# Notebook: a minibinder against a virion morphogenesis protein

## The target and its site

The target is a virion morphogenesis protein, possibly one domain of it. The binder is a 72-residue minibinder.

Target sequence: MINLSIETNDALKQVEVLFDELDSALDVDEILDDAATTLLSRTIRRFRAQTTPDGQSWKVSKSAQIRMSGGYTWSNGKKVTGGHTLYATGKLFQSFNIIDGGKGERRIVNTAPYAIYLNYQNNGQWQFLGAGEQDIQLMVNLVNARIEQALR

Starting binder sequence: MLEYEISLNLKGPGDLKFRPYLPSDDELKKVAKHLKALKKNKDDDDDIDADDDFDKEKFKKSLEKFFKKNKR

Predicted structure:
Amino acid sequence: MINLSIETNDALKQVEVLFDELDSALDVDEILDDAATTLLSRTIRRFRAQTTPDGQSWKVSKSAQIRMSGGYTWSNGKKVTGGHTLYATGKLFQSFNIIDGGKGERRIVNTAPYAIYLNYQNNGQWQFLGAGEQDIQLMVNLVNARIEQALR
Amino acid sequence: MLEYEISLNLKGPGDLKFRPYLPSDDELKKVAKHLKALKKNKDDDDDIDADDDFDKEKFKKSLEKFFKKNKR
């Protein structure tokens, strides 16, 4: 089993310098709530814009082309039309959430059973969940702003 | 379930981490089951788009590219 961790050096360096005074002055849970809410909001926007966390446009899927050009009928007799790539019923889009991971942790999740496949298939051509460079910089800026505020 | 962790530790060396979770074998089996159901009888609760039939080895290669930085 393979685990992957992504770290930012800039936030680590700043936090180390200030540990002695900030541990009692900073609300880690509040910072994490802001970060998770921000990343979720950006994830939802990218899903609607059909872009990856790195800013690449999604390829329009064959299924979405069919839905936009006349639709198709599911096995239960319902006709499915419109939407866009990864959006026929909206169940995937509606499955984003934030889970409290406890001890200095929040998790942004998509609870659809197939979300893992869609997120990573074909080298992430339709990736919707992740932390791009802009997301990481925004989180570093958020932490730095809270540190500067505590120093004032 | 697709999960992306955000963690912040202000003690010791301190770190800010963004970490995806690698799917378990059970989660991969559930994905394969859903994709088989789609091929046999399309379910109306799914937003599954796929340009090609599910290919387990192709998907494993895609996963490896996202998780090839080893974390053990």

No binding was measured: structures and outcomes alike are computed by a prediction model.

The site is mixed. Target strand Glu105–Asn110 offers its backbone, beside a greasy surface that includes Val28, Leu32, Leu39 and Met139. Further along lie the aromatic residues Tyr114, Tyr117 and Tyr120, then polar loops around Ser61, Arg67 and Thr89. The starting binder pairs its first strand with the target strand, sets Asp47 and Asp49 into the polar loops, and lays two helices near the tyrosines. Each mutant below is compared with the reference, the best design so far.

## First strand, second strand and helix faces

Mutant 1 is Leu8Phe/Leu16Met. It scores level with the reference, which stays. Binder Leu8 packs on target Val28, Ile31 and Leu32; Phe8 gives up Ile31 but reaches Val143, keeping the backbone pairing with Gly104. Met16 stays on Met139 and trades Val140 for Val143. Probably one greasy side chain simply replaces another at both positions.

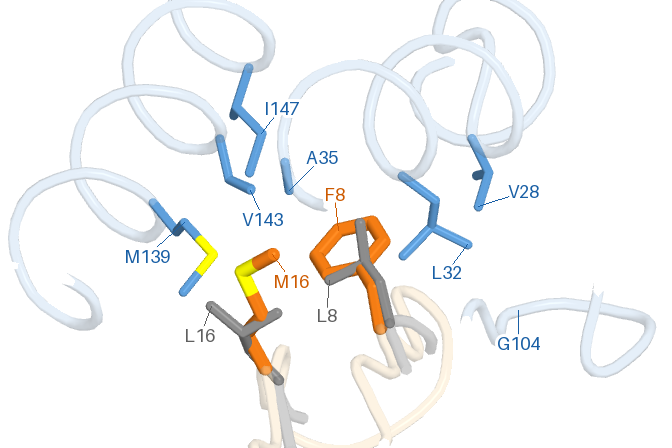
Leu8Phe/Leu16Met near target Val28, Leu32, Met139 and Val143; old side chains are gray, new ones orange and target residues blue. Throughout, dashed lines are the polar contacts of just the one model drawn; some don't hold up in repeat predictions, and the text doesn't count them.

Mutant 2 is Leu16Ala/Phe59Ala. Predicted binding is far weaker, and the reference stays. In the reference, Leu16 covers target Met139 and Val140, while Phe59 lies on Ile116, Tyr117, Tyr120 and Gln121. The model finds no reliable placement for the mutant, so its contacts cannot be read. Losing two large hydrophobic side chains together is a likely reason, but their shares cannot be separated.

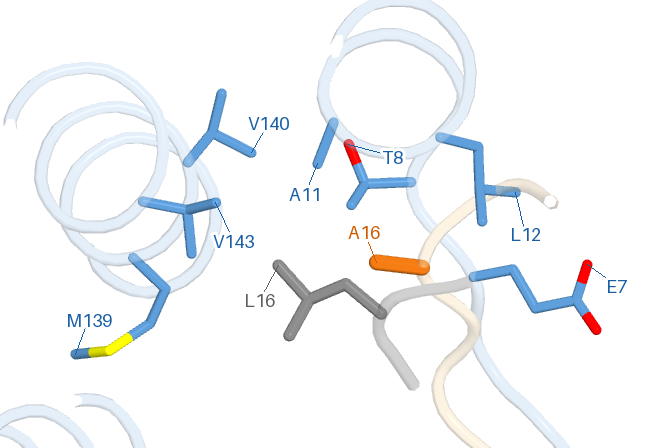
Leu16Ala laid onto the earlier design's pose, near target Met139, Val140 and Val143.

Mutant 3 is Lys11Pro/His34Tyr. No clear change is predicted, and the reference stays. Lys11 loses its salt bridge with target Asp23, since proline carries no charge. Tyr34 keeps the contact with Pro113 and adds Tyr114. A small gain may offset a small loss, though the pair does not prove it.

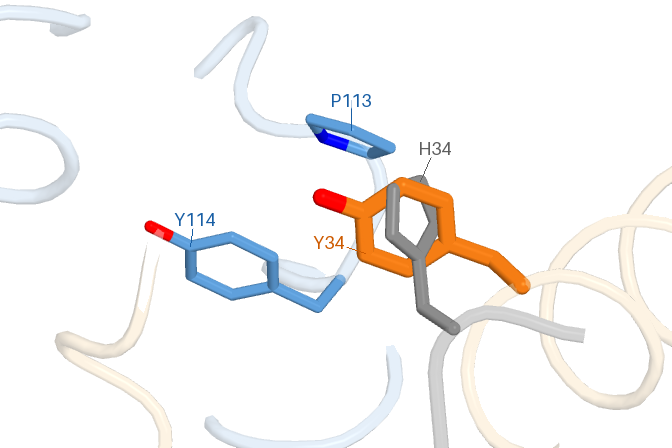
His34Tyr beside target Pro113 and Tyr114.

## The strand core and the loop beside it

Mutant 4 is Tyr4Leu/Leu10Gly. It scores above the reference and replaces it. Leu4 keeps the backbone pairing with target Ile108 and the packing on Leu129 and Gly130, but drops Tyr4's contacts with Ala131. Gly10 gives up most of Leu10's packing on Leu26 and Val28, while neighbouring Pro13 now reaches Val140 and Val143. The contacts do not settle which mutation helps.

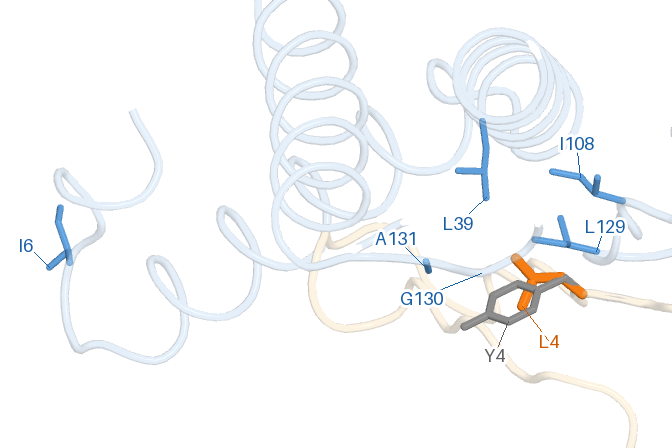
Tyr4Leu near target Ile108, Leu129, Gly130 and Ala131.

Mutant 5 is Ile6Lys/Lys65Thr. It is expected to reduce affinity severely, so the reference stays. Ile6 sits against target Ala35, Ala36 and Ile108; Lys65 packs on Asn123 from the second helix. No dependable pose emerges for the mutant. A charged lysine is a poor match for the greasy surface under Ile6, which may explain much of the loss, although Lys65Thr comes with it.

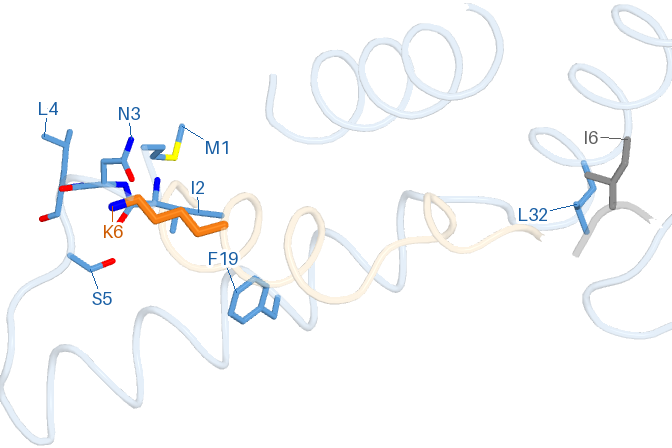
Ile6Lys laid onto the earlier design's pose, with target residues including Leu4, Phe19 and Leu32.

Mutant 6 is Glu3Tyr/Asp46Leu. It ranks about even, and the reference stays. Tyr3 loses Glu3's salt bridge with target Arg107 but still packs on Arg107 and Val109. Asp46 gives up a salt bridge with Lys91, while Leu46 packs on Trp74, Val80 and Thr89. New packing plausibly makes up for the lost charge pairs.

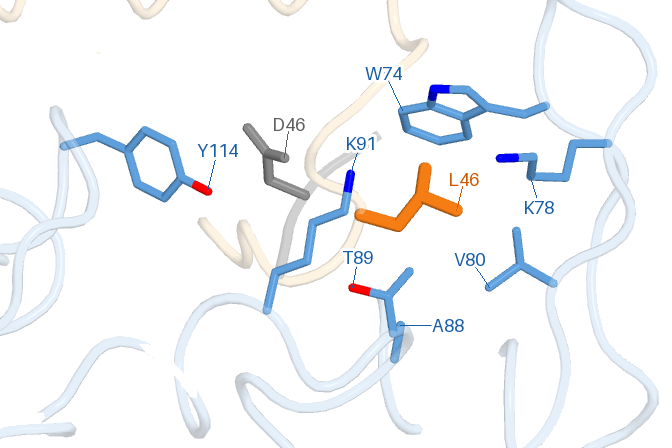
Asp46Leu near target Trp74, Val80, Thr89, Lys91 and Tyr114.

## Second strand and second helix

Mutant 7 is Pro13Asn/Phe66Val. It scores below the reference, which is kept. Pro13 leaves target Val140, Val143 and Asn144; Asn13 touches Asn3 and Glu16 instead. Val66 keeps Tyr120 and Asn123 but loses Gly124. The whole pose also shifts, so the drop cannot be pinned to one side chain; less hydrophobic cover is a reasonable suspicion.

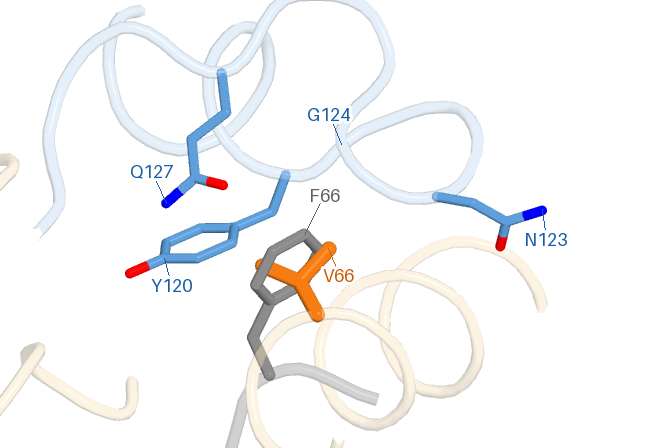
Phe66Val near target Tyr120, Asn123, Gly124 and Gln127.

Mutant 8 is Phe18Gln/Leu63Arg. Predicted binding collapses, and the reference stays. Phe18 rests on target Leu39, Ala131, Ile136 and Met139, and Leu63 on Tyr120. The replacements are polar and charged, and the model cannot place the mutant with confidence. Both probably suit these greasy contacts badly, but neither is tested alone.

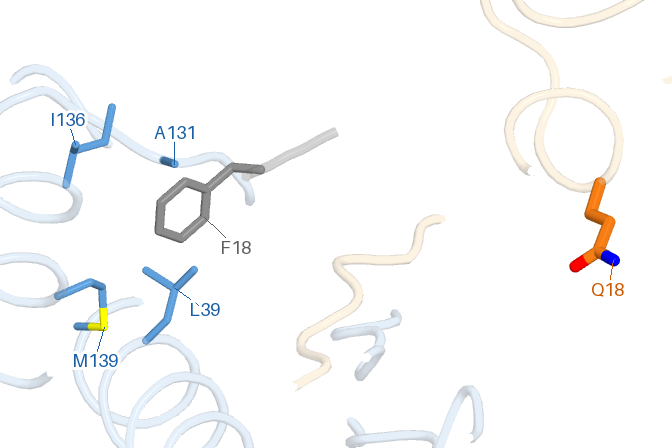
Phe18Gln laid onto the earlier design's pose, near target Leu39, Ala131, Ile136 and Met139.

Mutant 9 is Asn41His/Ser62Tyr. Weaker binding is predicted, leaving the reference in place. Position 41 hardly meets the target either way. Ser62 hydrogen-bonds to the target backbone at Asn122 and Asn123; Tyr62 packs over Gln121, Asn122 and Asn123 without those bonds, and Lys58 loses its bond to Asn122. Lost polar contacts are the likelier cause.

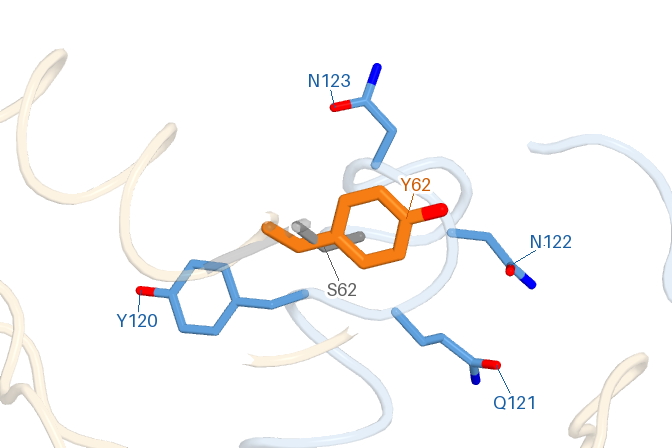
Ser62Tyr near target Tyr120, Gln121, Asn122 and Asn123.

## The long loop and the strand's beginning

Mutant 10 is Asp44Thr/Ile48Leu. It is expected to enhance affinity and becomes the reference. Position 44 has no steady target contact before or after. Ile48 packs on target Tyr114; Leu48 keeps that and adds Leu118. The wider hydrophobic contact may help, though an indirect effect of Asp44Thr remains possible.

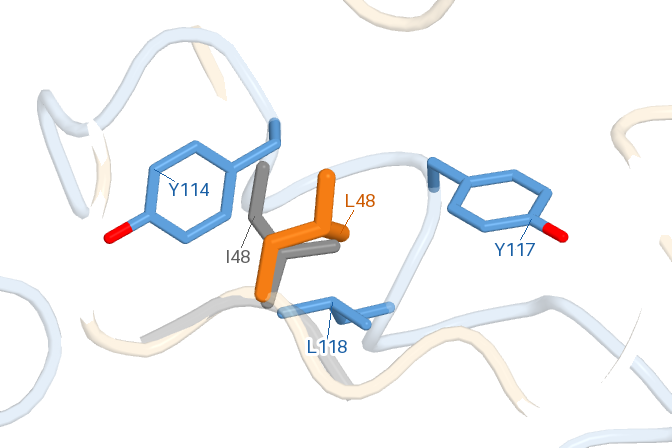
Ile48Leu near target Tyr114, Tyr117 and Leu118.

Mutant 11 is Leu2Pro/Asp46Val. It scores far below the reference, which stays. Pro2 retains the backbone pairing with target Asn110 and contacts with Ala115, Ile116 and Leu129, but loses packing on Asn110, Asn119, Tyr120 and Phe128. Val46 has the same faint contacts as Asp46. The lost packing at position 2 is therefore the more likely culprit.

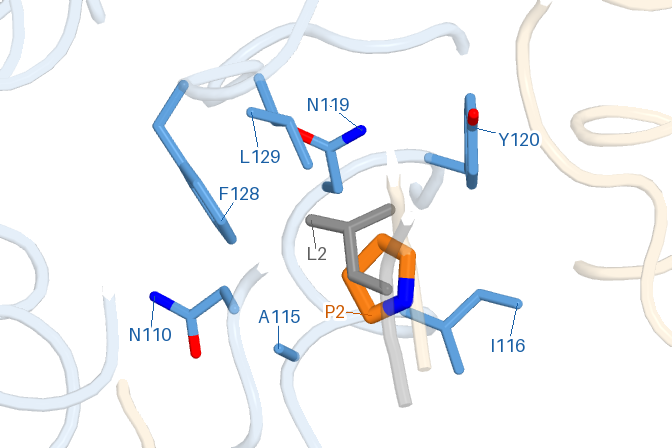
Leu2Pro near target Asn110, Ala115, Ile116, Tyr120 and Phe128.

Mutant 12 is His34Tyr/Asp43Gln. The prediction barely moves, and the reference stays. As before, Tyr34 holds Pro113 and adds target Tyr114. Gln43 gives up Asp43's packing on Asn76 for a faint touch on Trp74. These modest exchanges fit a flat result.

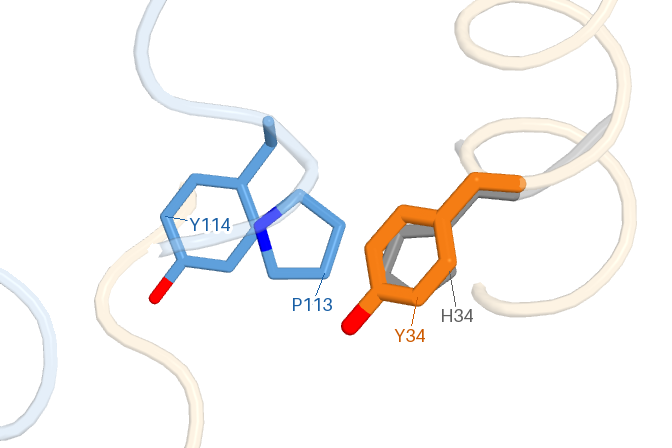
His34Tyr beside target Pro113 and Tyr114.

## Strand alignment and the chain ends

Mutant 13 is Glu3Pro/Gly10Leu. Predicted binding is weaker, so the reference holds. Pro3 loses the salt bridge with target Arg107 and the packing on Val109. Leu10 packs on Val28, Ile31 and Leu32 and pairs with Gly104, as Leu8 does in the reference. Leu4 likewise takes over Leu2's pairing with Asn110. The strand appears to slide along the target, a plausible source of the loss.

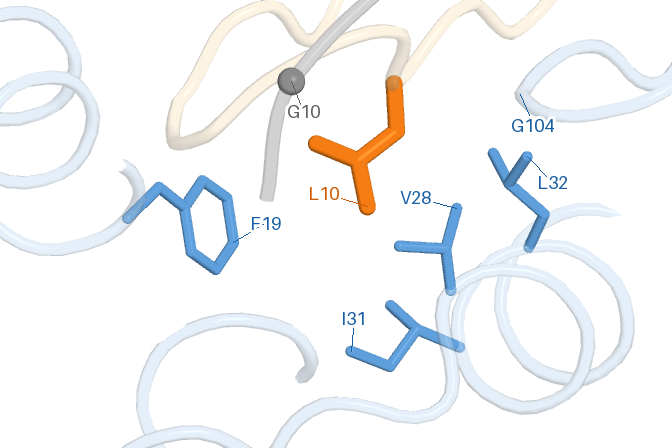
Gly10Leu with the old binder laid onto the new pose, near target Val28, Ile31, Leu32 and Gly104.

Mutant 14 is Met1Leu/Leu63Phe. It scores below the reference, which remains. Leu1 keeps target Thr111 but drops Val109. Phe63 still packs on Tyr120, yet neighbouring Phe67 loses that residue and Lys65 loses Asn123. The larger ring may crowd its neighbours, but the pair leaves this unproven.

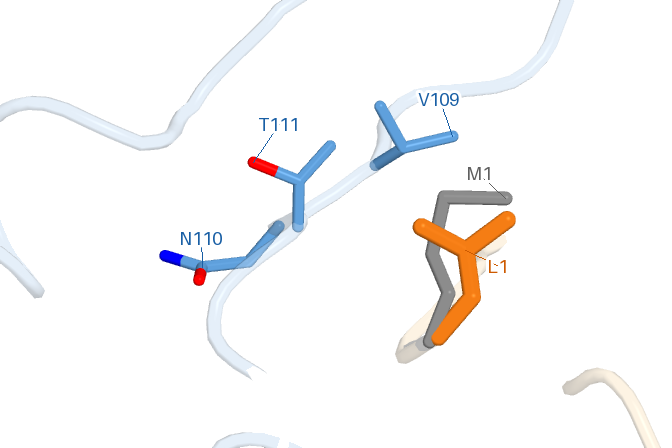
Met1Leu near target Val109, Asn110 and Thr111.

Mutant 15 is Gly10Leu/Lys33Glu. It comes out level, and the reference stays. Leu10 packs on target Leu26 and Val28, while nearby Lys11 loses its contacts with Leu26 and the Asp23 backbone. Position 33 has no steady target contact with either residue. Local gains and losses seem to balance.

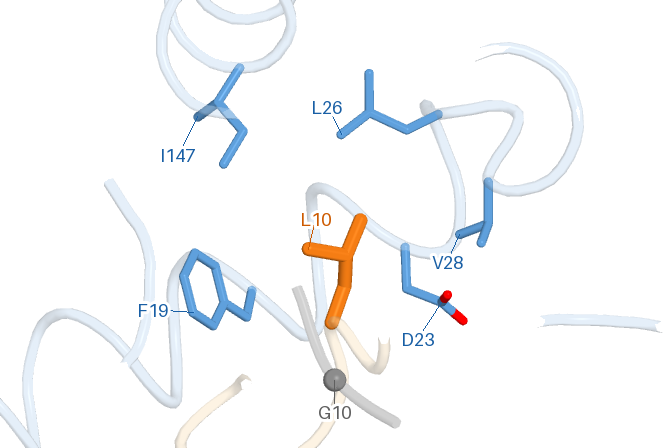
Gly10Leu near target Asp23, Leu26 and Val28.

Mutant 16 is Glu3Pro/Asn70Gln. A large loss of affinity is predicted, and the reference stays. Pro3 again removes the salt bridge with target Arg107 and leaves only faint contacts with Ile108, Val109 and Leu129. Position 70 does not steadily touch the target. Loss of the charged side chain at position 3 probably contributes.

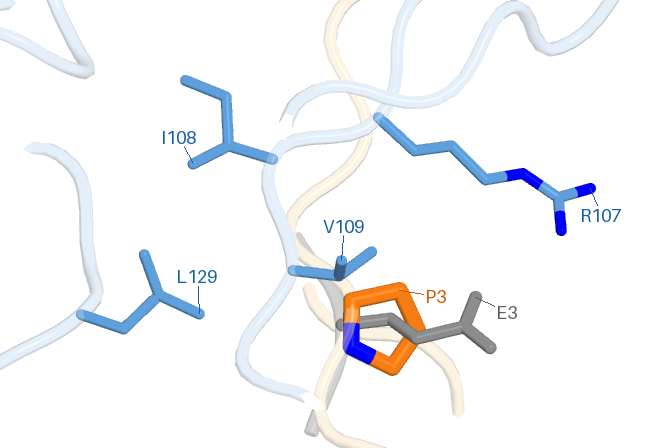
Glu3Pro near target Arg107, Ile108, Val109 and Leu129.

## The two helices

Mutant 17 is Leu35Val/Asn70Gln. It scores above the reference and takes its place. Val35 still packs on target Tyr117; nearby, Val31 gains Ile116 and Ala50 gains Tyr117. Gln70 has no steady contact. The smaller side chain may let its neighbours settle closer, but the contacts only hint at this.

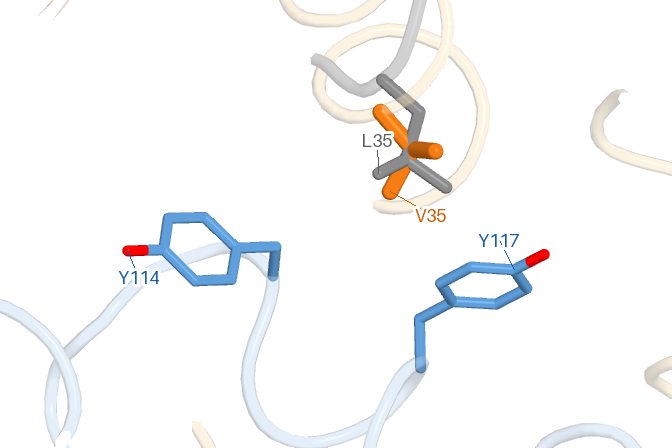
Leu35Val near target Tyr114 and Tyr117.

Mutant 18 is Phe59Met/Lys65Pro. Predicted binding is weaker, and the reference stays. Met59 keeps target Tyr117 and Tyr120 but loses Gln121. Pro65 loses the packing on Asn123, and Lys58 loses its bond to Asn122. Swapping an aromatic ring for a flexible chain may cost something here, though Lys65Pro shares the blame.

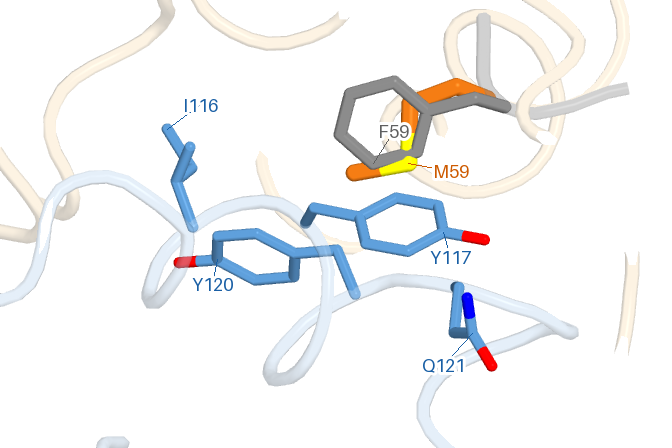
Phe59Met near target Ile116, Tyr117, Tyr120 and Gln121.

## The complete interface

The best design is mutant 17, carrying Tyr4Leu, Leu10Gly, Leu35Val, Asp44Thr, Ile48Leu and Asn70Gln. Its predicted binding is far stronger than the starting binder's, and its modelled interface is confident.

Final binder sequence: MLELEISLNGKGPGDLKFRPYLPSDDELKKVAKHVKALKKNKDTDDDLDADDDFDKEKFKKSLEKFFKKQKR

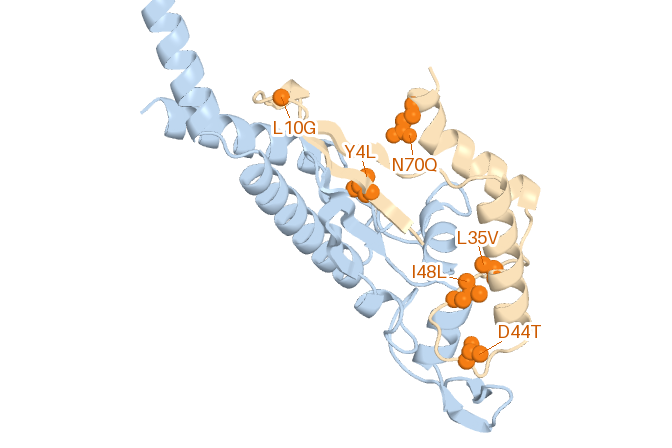
The whole final complex, target pale blue and binder pale orange, with side chains that differ from the start as orange spheres.

## What this target wants from a binder

The predictions favor a first strand that pairs with target Glu105–Asn110 and points hydrophobic side chains into the site. Leu2, Leu4, Ile6 and Leu8 fill these roles; Phe8 is tolerated. Position 3 accepts Glu or Tyr, but both mutants with Pro3 score lower. Position 10 seems flexible, since restoring leucine there beside Lys33Glu changes little.

Phe18 and a hydrophobic residue at 16, Leu or Met, suit the greasy surface around Met139. Leu48 and Val35 suit the patch around Tyr114 and Tyr117, and Phe59 and Phe66 the region around Tyr120. Leu63 is best left alone: mutants with either Arg or Phe there score lower, always alongside a second mutation. Ser62 and Lys65 also look worth keeping near Asn122 and Asn123.

In the polar loops, Asp47 and Asp49 make many modelled hydrogen bonds, and Asp49 adds a salt bridge with Arg67. Neither is varied here, so their importance is inferred from contacts alone.

What to avoid is charge or polarity on the greasy surface, proline early in the first strand, and trimming the large side chains that cover the site. Most of these lessons come from paired mutations, so they are leanings to test one at a time.